# Designing a minibinder for a bacterial DUF1284 domain-containing protein

Target sequence: MSGIPKLRGHHLICLHFFNGKGYNREFVENLKNTLKKAEGCGAEVSIGADDVCRKCPYLKAGKCLSDEHSNDEIMEMDKFALGLLKKTPGAKTKWHGIKEIIPEIFNFWLERYCKKCLWENACREDSLYRKLKYGKDTV

Starting binder sequence: SRELAEELMELAERIAKRNGLSEHDVFMAVSYFAGYGFDPREAERVFRAMSPEDQRELEELVRRYKRSQ

The two are predicted to dock like this:
């Protein structure tokens, strides 16, 4: 429980919008525990299936095989995320440090991935996501 | 600005289609020119694969985006 969690690129962004919803109870509990560790101890940038993926129902033979995306597509998503964050695999980072970067890169992430994401409805319940997507000052 | 970032991503989609380039590659290149990412050689390769008209349009929009930052 005291180790630094390993997180892939898109999890470094999207999990800042986590609000307690997910595929099932086991996945949600693992995600909550992983986030608690990330908030307290930071995260290590990783490639491929990570500590969140460990309890994902779509993880098969170390590869994500979700109905929505192939493993290759998810790997491309991760590369885009790391590019936006200016992070490299193996780097260690503070959770709040990434949160500070997110506003400046959010519009690229939103346009590339969030608008087409099946789970966007869950993110819309998060206060940070709503602030970034809809803003308080629209004019 | 949000609007200019949206325009950049929409342009990236059109560039990929018009030039037969990978959307992923073009999005990565456009993001690099906007100030993000780490791979200048790949971004340059993708840029040089675009038509001259697309190159000019991208350069102008990136310039506008950076001014708005």
């Amino acid at each position: 429980m005291s180790g630094i969690p390993k997180l892939r690129g898109h999890h470094l962004i999207c999990l800042h919008f986590f609000n307690g919803k997910g595929y099932n109870r086991e996945f949600v509990e693992n995600l909550k525990n992983t986030l608690k560790k990330a908030e307290g101890c930071g995260a290590e940038v990783s490639i491929g299936a990570d500590d969140v993926c460990r309890k994902c129902p779509y993880l098969k033979a170390g590869k994500c095989l979700s109905d929505e995306h192939s493993n290759d597509e998810i790997m491309e998503m991760d590369k885009f995320a790391l590019g936006l964050l200016k992070k490299t695999p193996g780097a260690k980072t503070k959770w709040h440090g990434i949160k500070e970067i997110i506003p400046e890169i959010f519009n690229f992430w939103l346009e590339r991935y969030c608008k087409k994401c099946l789970w966007e409805n869950a993110c819309r319940e998060d206060s940070l996501y709503r602030k970034l997507k809809y803003g308080k000052d629209t004019v | 600005s949000r609007e200019l970032a949206e325009e950049l991503m929409e342009l990236a989609e059109r560039i990929a289609k018009r030039n037969g380039l990978s959307e992923h590659d073009v999005f990565m290149a456009v993001s690099y020119f906007a100030g993000y990412g780490f791979d200048p050689r790949e971004a340059e390769r993708v840029f040089r694969a675009m038509s001259p008209e697309d190159q000019r349009e991208l350069e102008e929009l990136v310039r506008r985006y950076k001014r708005s930052q």

All structures and binding effects here are computed rather than measured, and may be mistaken.

## The binder's second helix and its neighbours

Does leucine in place of Ser31 help or harm binding?

Prediction: It helps greatly. In the binder's second helix, Ser31 hardly reaches the target's Phe80, Leu84 and Phe108. Leucine rests against all of them, and the binder's Met9 now meets Phe80 too. A larger, nonpolar side chain probably fills hydrophobic space that serine leaves open. This mutant becomes the parent sequence, on which further changes are made.

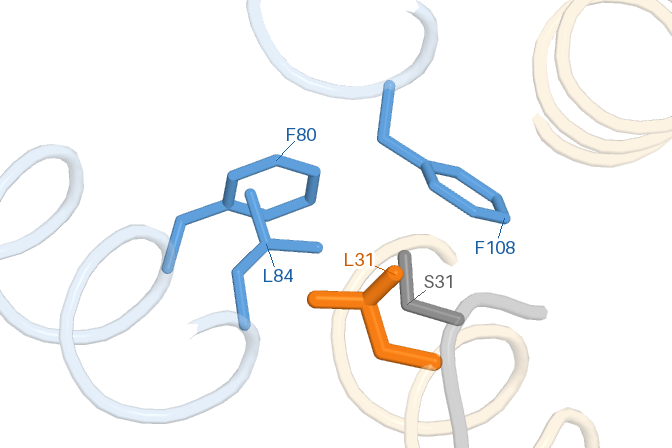
Leucine in place of Ser31, with the old side chain gray, the new one orange and the target's Phe80, Leu84 and Phe108 blue. In every panel, a dashed line is a polar contact in that particular model; the discussion ignores those that don't recur across predictions.

What does tryptophan in place of Met28 do to affinity?

Prediction: It lowers it sharply. Met28, also in the second helix, lies against the target's Lys79 and Phe80. Tryptophan keeps Lys79 but trades Phe80 for Gly83, while the binder's Leu31 loses the target's Phe108. The rigid ring seems to disturb a fit that flexible methionine allows. Met28 stays.

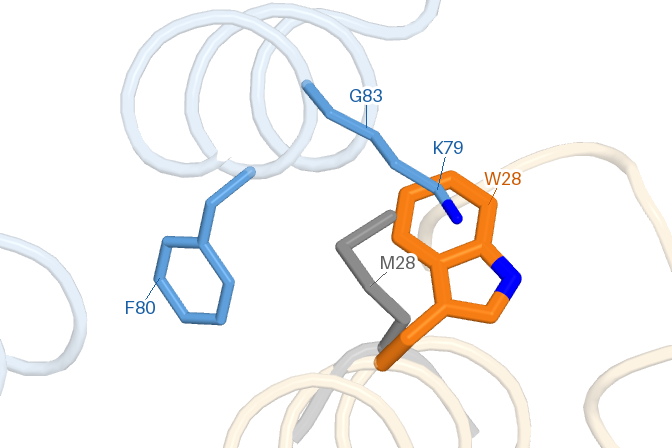
Tryptophan in place of Met28, beside the target's Lys79, Phe80 and Gly83.

How does binding shift, if at all, with arginine in place of Glu6 and serine in place of Phe27?

Prediction: It shifts upward. In the first helix, Glu6 sits near the target's similarly charged Glu111, which arginine touches without that repulsion. In the second helix, serine keeps Phe27's contact with the target's Phe80 and forms a hydrogen bond to Arg112, where the ring only leaned. Either change could be responsible, and both enter the parent sequence.

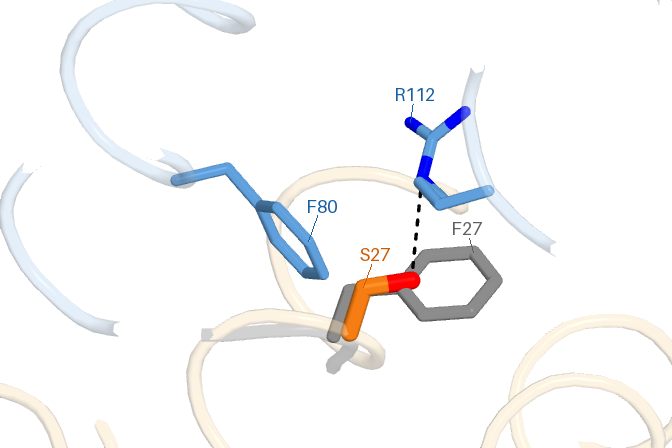
Serine in place of Phe27, with the target's Phe80 and Arg112.

Is aspartate in place of His24 a help, a hindrance or neither?

Prediction: A hindrance. His24, in the second helix, touches the target's Glu76. Aspartate keeps that contact and gains a salt bridge to the target's Arg112, but brings a negative charge close to Glu76. The repulsion may outweigh the new pairing, and His24 is retained.

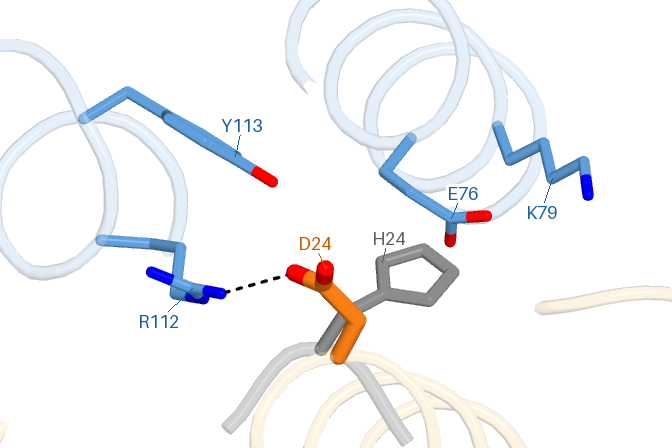
Aspartate in place of His24, among the target's Glu76, Lys79, Arg112 and Tyr113.

Would asparagine in place of His24, together with threonine in place of Tyr36, mature affinity?

Prediction: No, the pair erodes it severely. Asparagine forms hydrogen bonds to the target's Glu76 and Arg112. In the binder's loop, Tyr36 spans the target's Leu84, Lys86, Glu104, Ile105 and Phe108, with a hydrogen bond to Glu104, whereas threonine reaches only Leu84 and Ile105. Losing the ring is a plausible cause, though this mutant cannot separate the changes. Neither is kept.

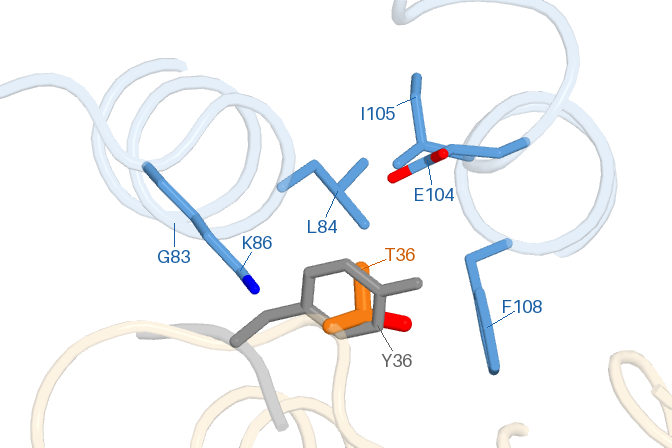
Threonine in place of Tyr36, with the target's Gly83, Leu84, Lys86, Glu104, Ile105 and Phe108.

Does phenylalanine in place of Leu31 help or harm binding?

Prediction: It harms it greatly. Leucine nestles among the target's Phe80, Leu84 and Phe108, but the mutant cannot be placed reliably on the target, so its contacts are unknown. Since serine also fares poorly, the space probably suits a medium-sized hydrophobic group. Leu31 stays.

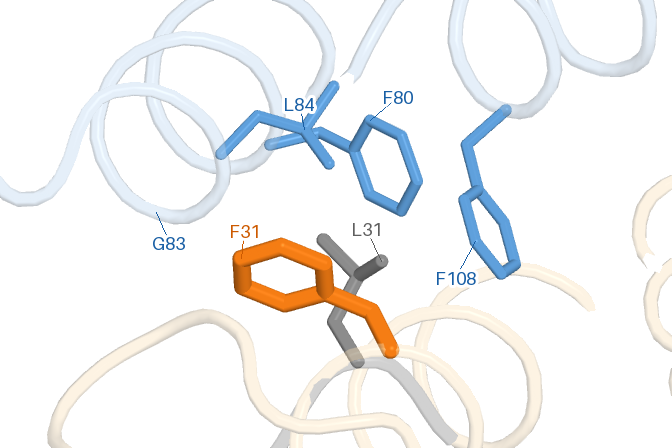
Phenylalanine in place of Leu31, with the target's Phe80, Gly83, Leu84 and Phe108.

## Around the target's Phe108

What does glycine in place of Tyr65 do to affinity?

Prediction: It lowers it. Tyr65 reaches from the binder's fourth helix to the target's Phe108, while glycine makes no lasting contact. The binder's Tyr36 also loses its hydrogen bond to the target's Glu104. Glycine likely uncovers part of Phe108 and may loosen the helix. The parent sequence keeps Tyr65.

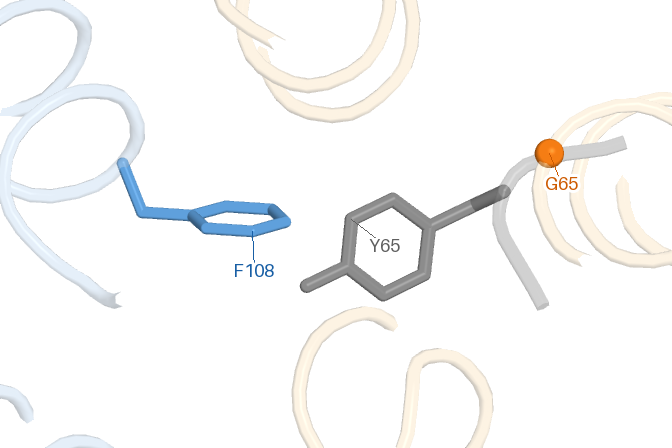
Glycine in place of Tyr65, near the target's Phe108.

Which way, if any, does binding shift with tyrosine in place of Leu8?

Prediction: It shifts downward. Both side chains touch the target's Phe108 from the first helix, so that contact does not explain the result. The binder's Tyr36 loses some contact with the target's Glu104, perhaps because the added bulk nudges its neighbours. Leu8 remains.

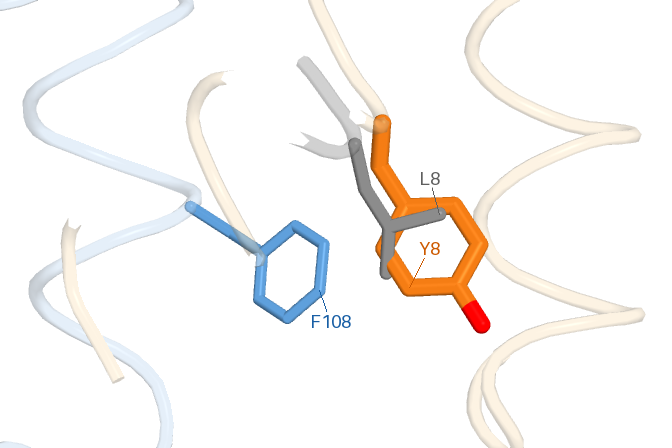
Tyrosine in place of Leu8, beside the target's Phe108.

What is the verdict on tryptophan in place of Ala5 with tyrosine in place of Met9: help, hindrance or neither?

Prediction: A major hindrance. In the first helix, Ala5 meets the target's Asn107 and Phe108, and Met9 meets its Phe80, Phe108 and Glu111. No trustworthy bound arrangement emerges for the mutant. The large rings may overcrowd this face, but neither can be blamed alone, and both are dropped.

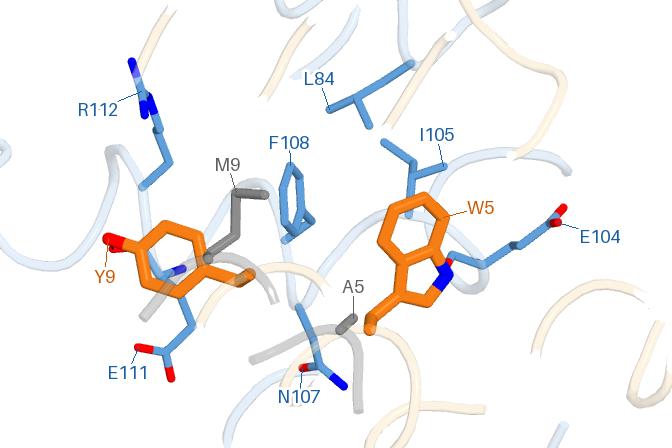
Tryptophan in place of Ala5 and tyrosine in place of Met9, with target residues including Asn107, Phe108 and Glu111.

Would leucine in place of Ala5 count as an affinity-maturing change?

Prediction: No, it erodes affinity severely. Leucine keeps alanine's contacts with the target's Asn107 and Phe108 and adds Glu111, yet the binder's Leu8 loses Phe108. A small residue here probably lets the first helix sit close, so extra contact from one side chain can come at a neighbour's expense. Ala5 stays.

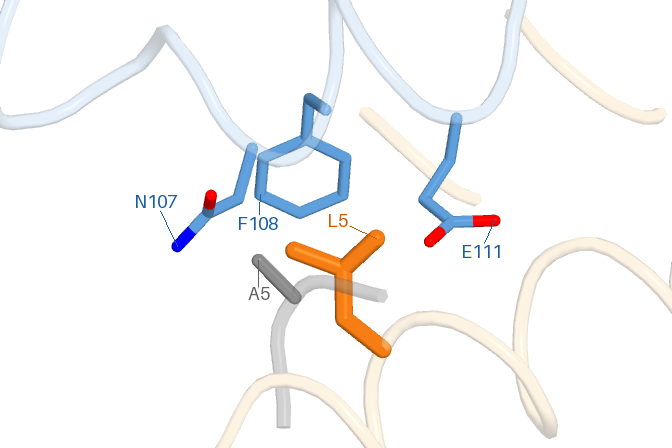
Leucine in place of Ala5, with the target's Asn107, Phe108 and Glu111.

## The binder's loop and charged surface

Does leucine in place of Phe38 help or harm binding?

Prediction: Neither, really. From the binder's loop, Phe38 lies along the target's Lys86, Lys87 and Thr88. Leucine touches only the lysines, suggesting that the ring and its reach to Thr88 matter little. The parent sequence is unchanged.

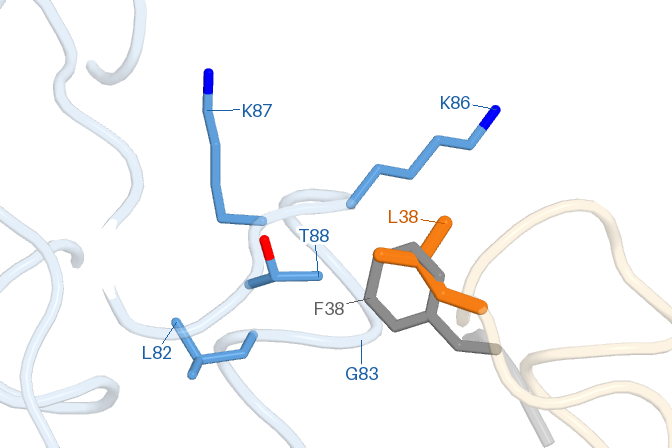
Leucine in place of Phe38, with target residues including Lys86, Lys87 and Thr88.

What does methionine in place of Arg2 do to affinity?

Prediction: Nothing meaningful; affinity holds steady. At the start of the first helix, Arg2 forms hydrogen bonds with the target's Asn107 and the backbone of its Leu132. Methionine simply rests against Asn107. Those bonds may be worth little because water can replace them. Arg2 is retained.

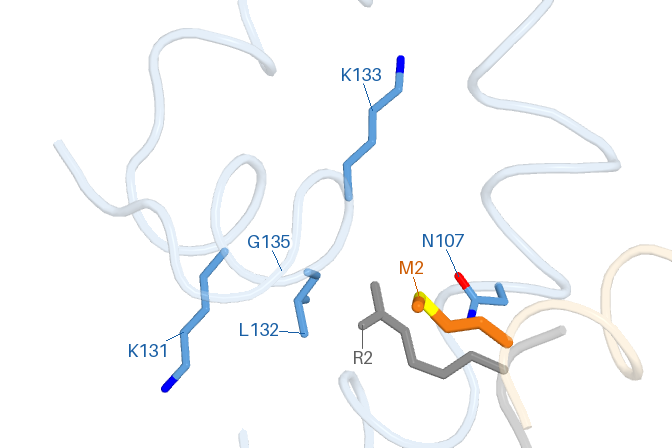
Methionine in place of Arg2, with target residues including Asn107, Leu132 and Lys133.

How does binding shift, if at all, with arginine in place of Glu10?

Prediction: It shifts upward. Glu10, in the first helix, holds a negative charge against the target's Glu111. Arginine makes a salt bridge there instead. The binder's Arg6 now pairs with Glu111 as well, and touches the target's Asn107 and Leu110. Turning repulsion into attraction likely explains the gain, and Arg10 joins the parent sequence.

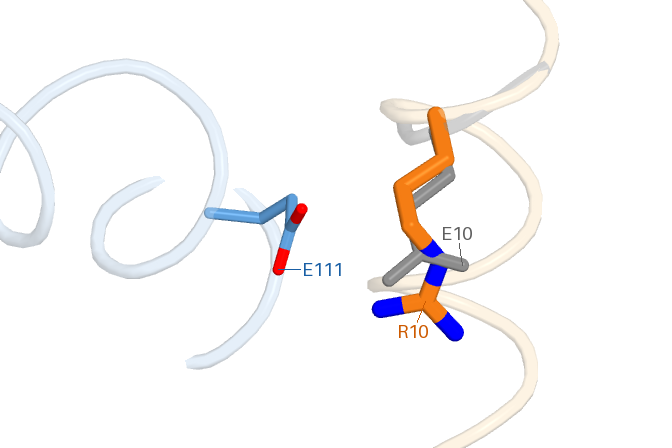
Arginine in place of Glu10, beside the target's Glu111.

Is aspartate in place of Glu23 a help, a hindrance or neither?

Prediction: Neither, really. Glu23, in the second helix, forms salt bridges with the target's Arg112 and Lys116, while the shorter aspartate only grazes Arg112. These bridges apparently contribute little, perhaps because water screens them. Glu23 stays.

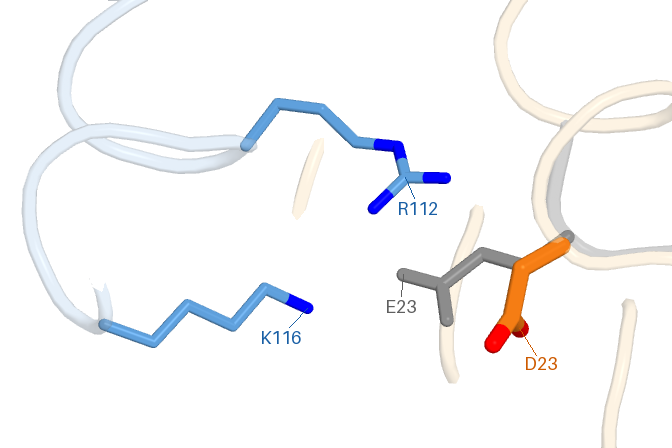
Aspartate in place of Glu23, with the target's Arg112 and Lys116.

Would serine in place of Arg2, together with glutamate in place of Arg41, mature affinity?

Prediction: No, affinity stays flat. Serine forms hydrogen bonds with the target's Asn107 but gives up arginine's bond to the Leu132 backbone and its salt bridge to the target's Asp137. Position 41, in the binder's third helix, has no persistent target contact with either residue. Position 2 again looks tolerant, and neither change is carried forward.

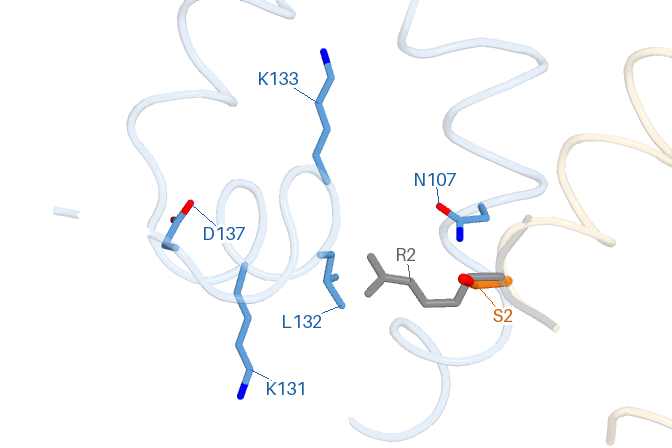
Serine in place of Arg2, with target residues including Asn107, Leu132 and Asp137.

Does aspartate in place of Gly37 help or harm binding?

Prediction: It harms it. This loop position keeps its backbone hydrogen bond to the target's Gly83, and aspartate adds contact with Gly83 and Lys86. However, the binder's Gly35 loses its backbone bond to Lys86, and its Glu23 and Ser27 lose their polar links to the target's Arg112. Glycine may permit a loop shape that aspartate strains. Gly37 remains.

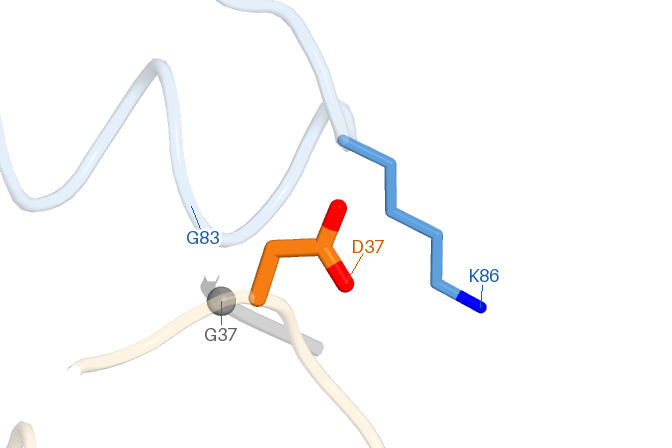
Aspartate in place of Gly37, beside the target's Gly83 and Lys86.

## The whole interface

The best design carries arginine in place of both Glu6 and Glu10, serine in place of Phe27 and leucine in place of Ser31. It is predicted to bind far better than the starting binder, and its interface is modelled with confidence.

Final binder sequence: SRELARELMRLAERIAKRNGLSEHDVSMAVLYFAGYGFDPREAERVFRAMSPEDQRELEELVRRYKRSQ

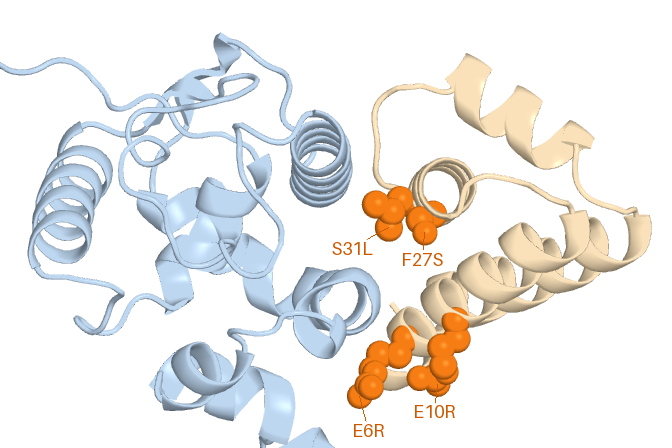
The final complex, with the target pale blue, the binder pale orange and the side chains that differ from the start as orange spheres.

The predictions favor a binder that fits closely over the target's hydrophobic Phe80, Leu84 and Phe108. That means leucine at binder position 31, aliphatic or flexible side chains such as Leu8, Met9 and Met28, and a small residue at position 5. Tyr65 and probably Tyr36 supply useful aromatic cover, while glycine suits position 37 in the loop.

Around this patch, the predictions favor positive charge facing the target's Glu111, most clearly at binder position 10. Arginine at 6 and a hydrogen-bonding serine at 27 are supported only as a pair. Positions 2, 23, 38 and 41 tolerate the changes tried.

The predictions argue against extra bulk at binder positions 5, 8, 28 and 31, against stripping away the tyrosine rings, and against aspartate at 37 or at 24, next to the target's Glu76.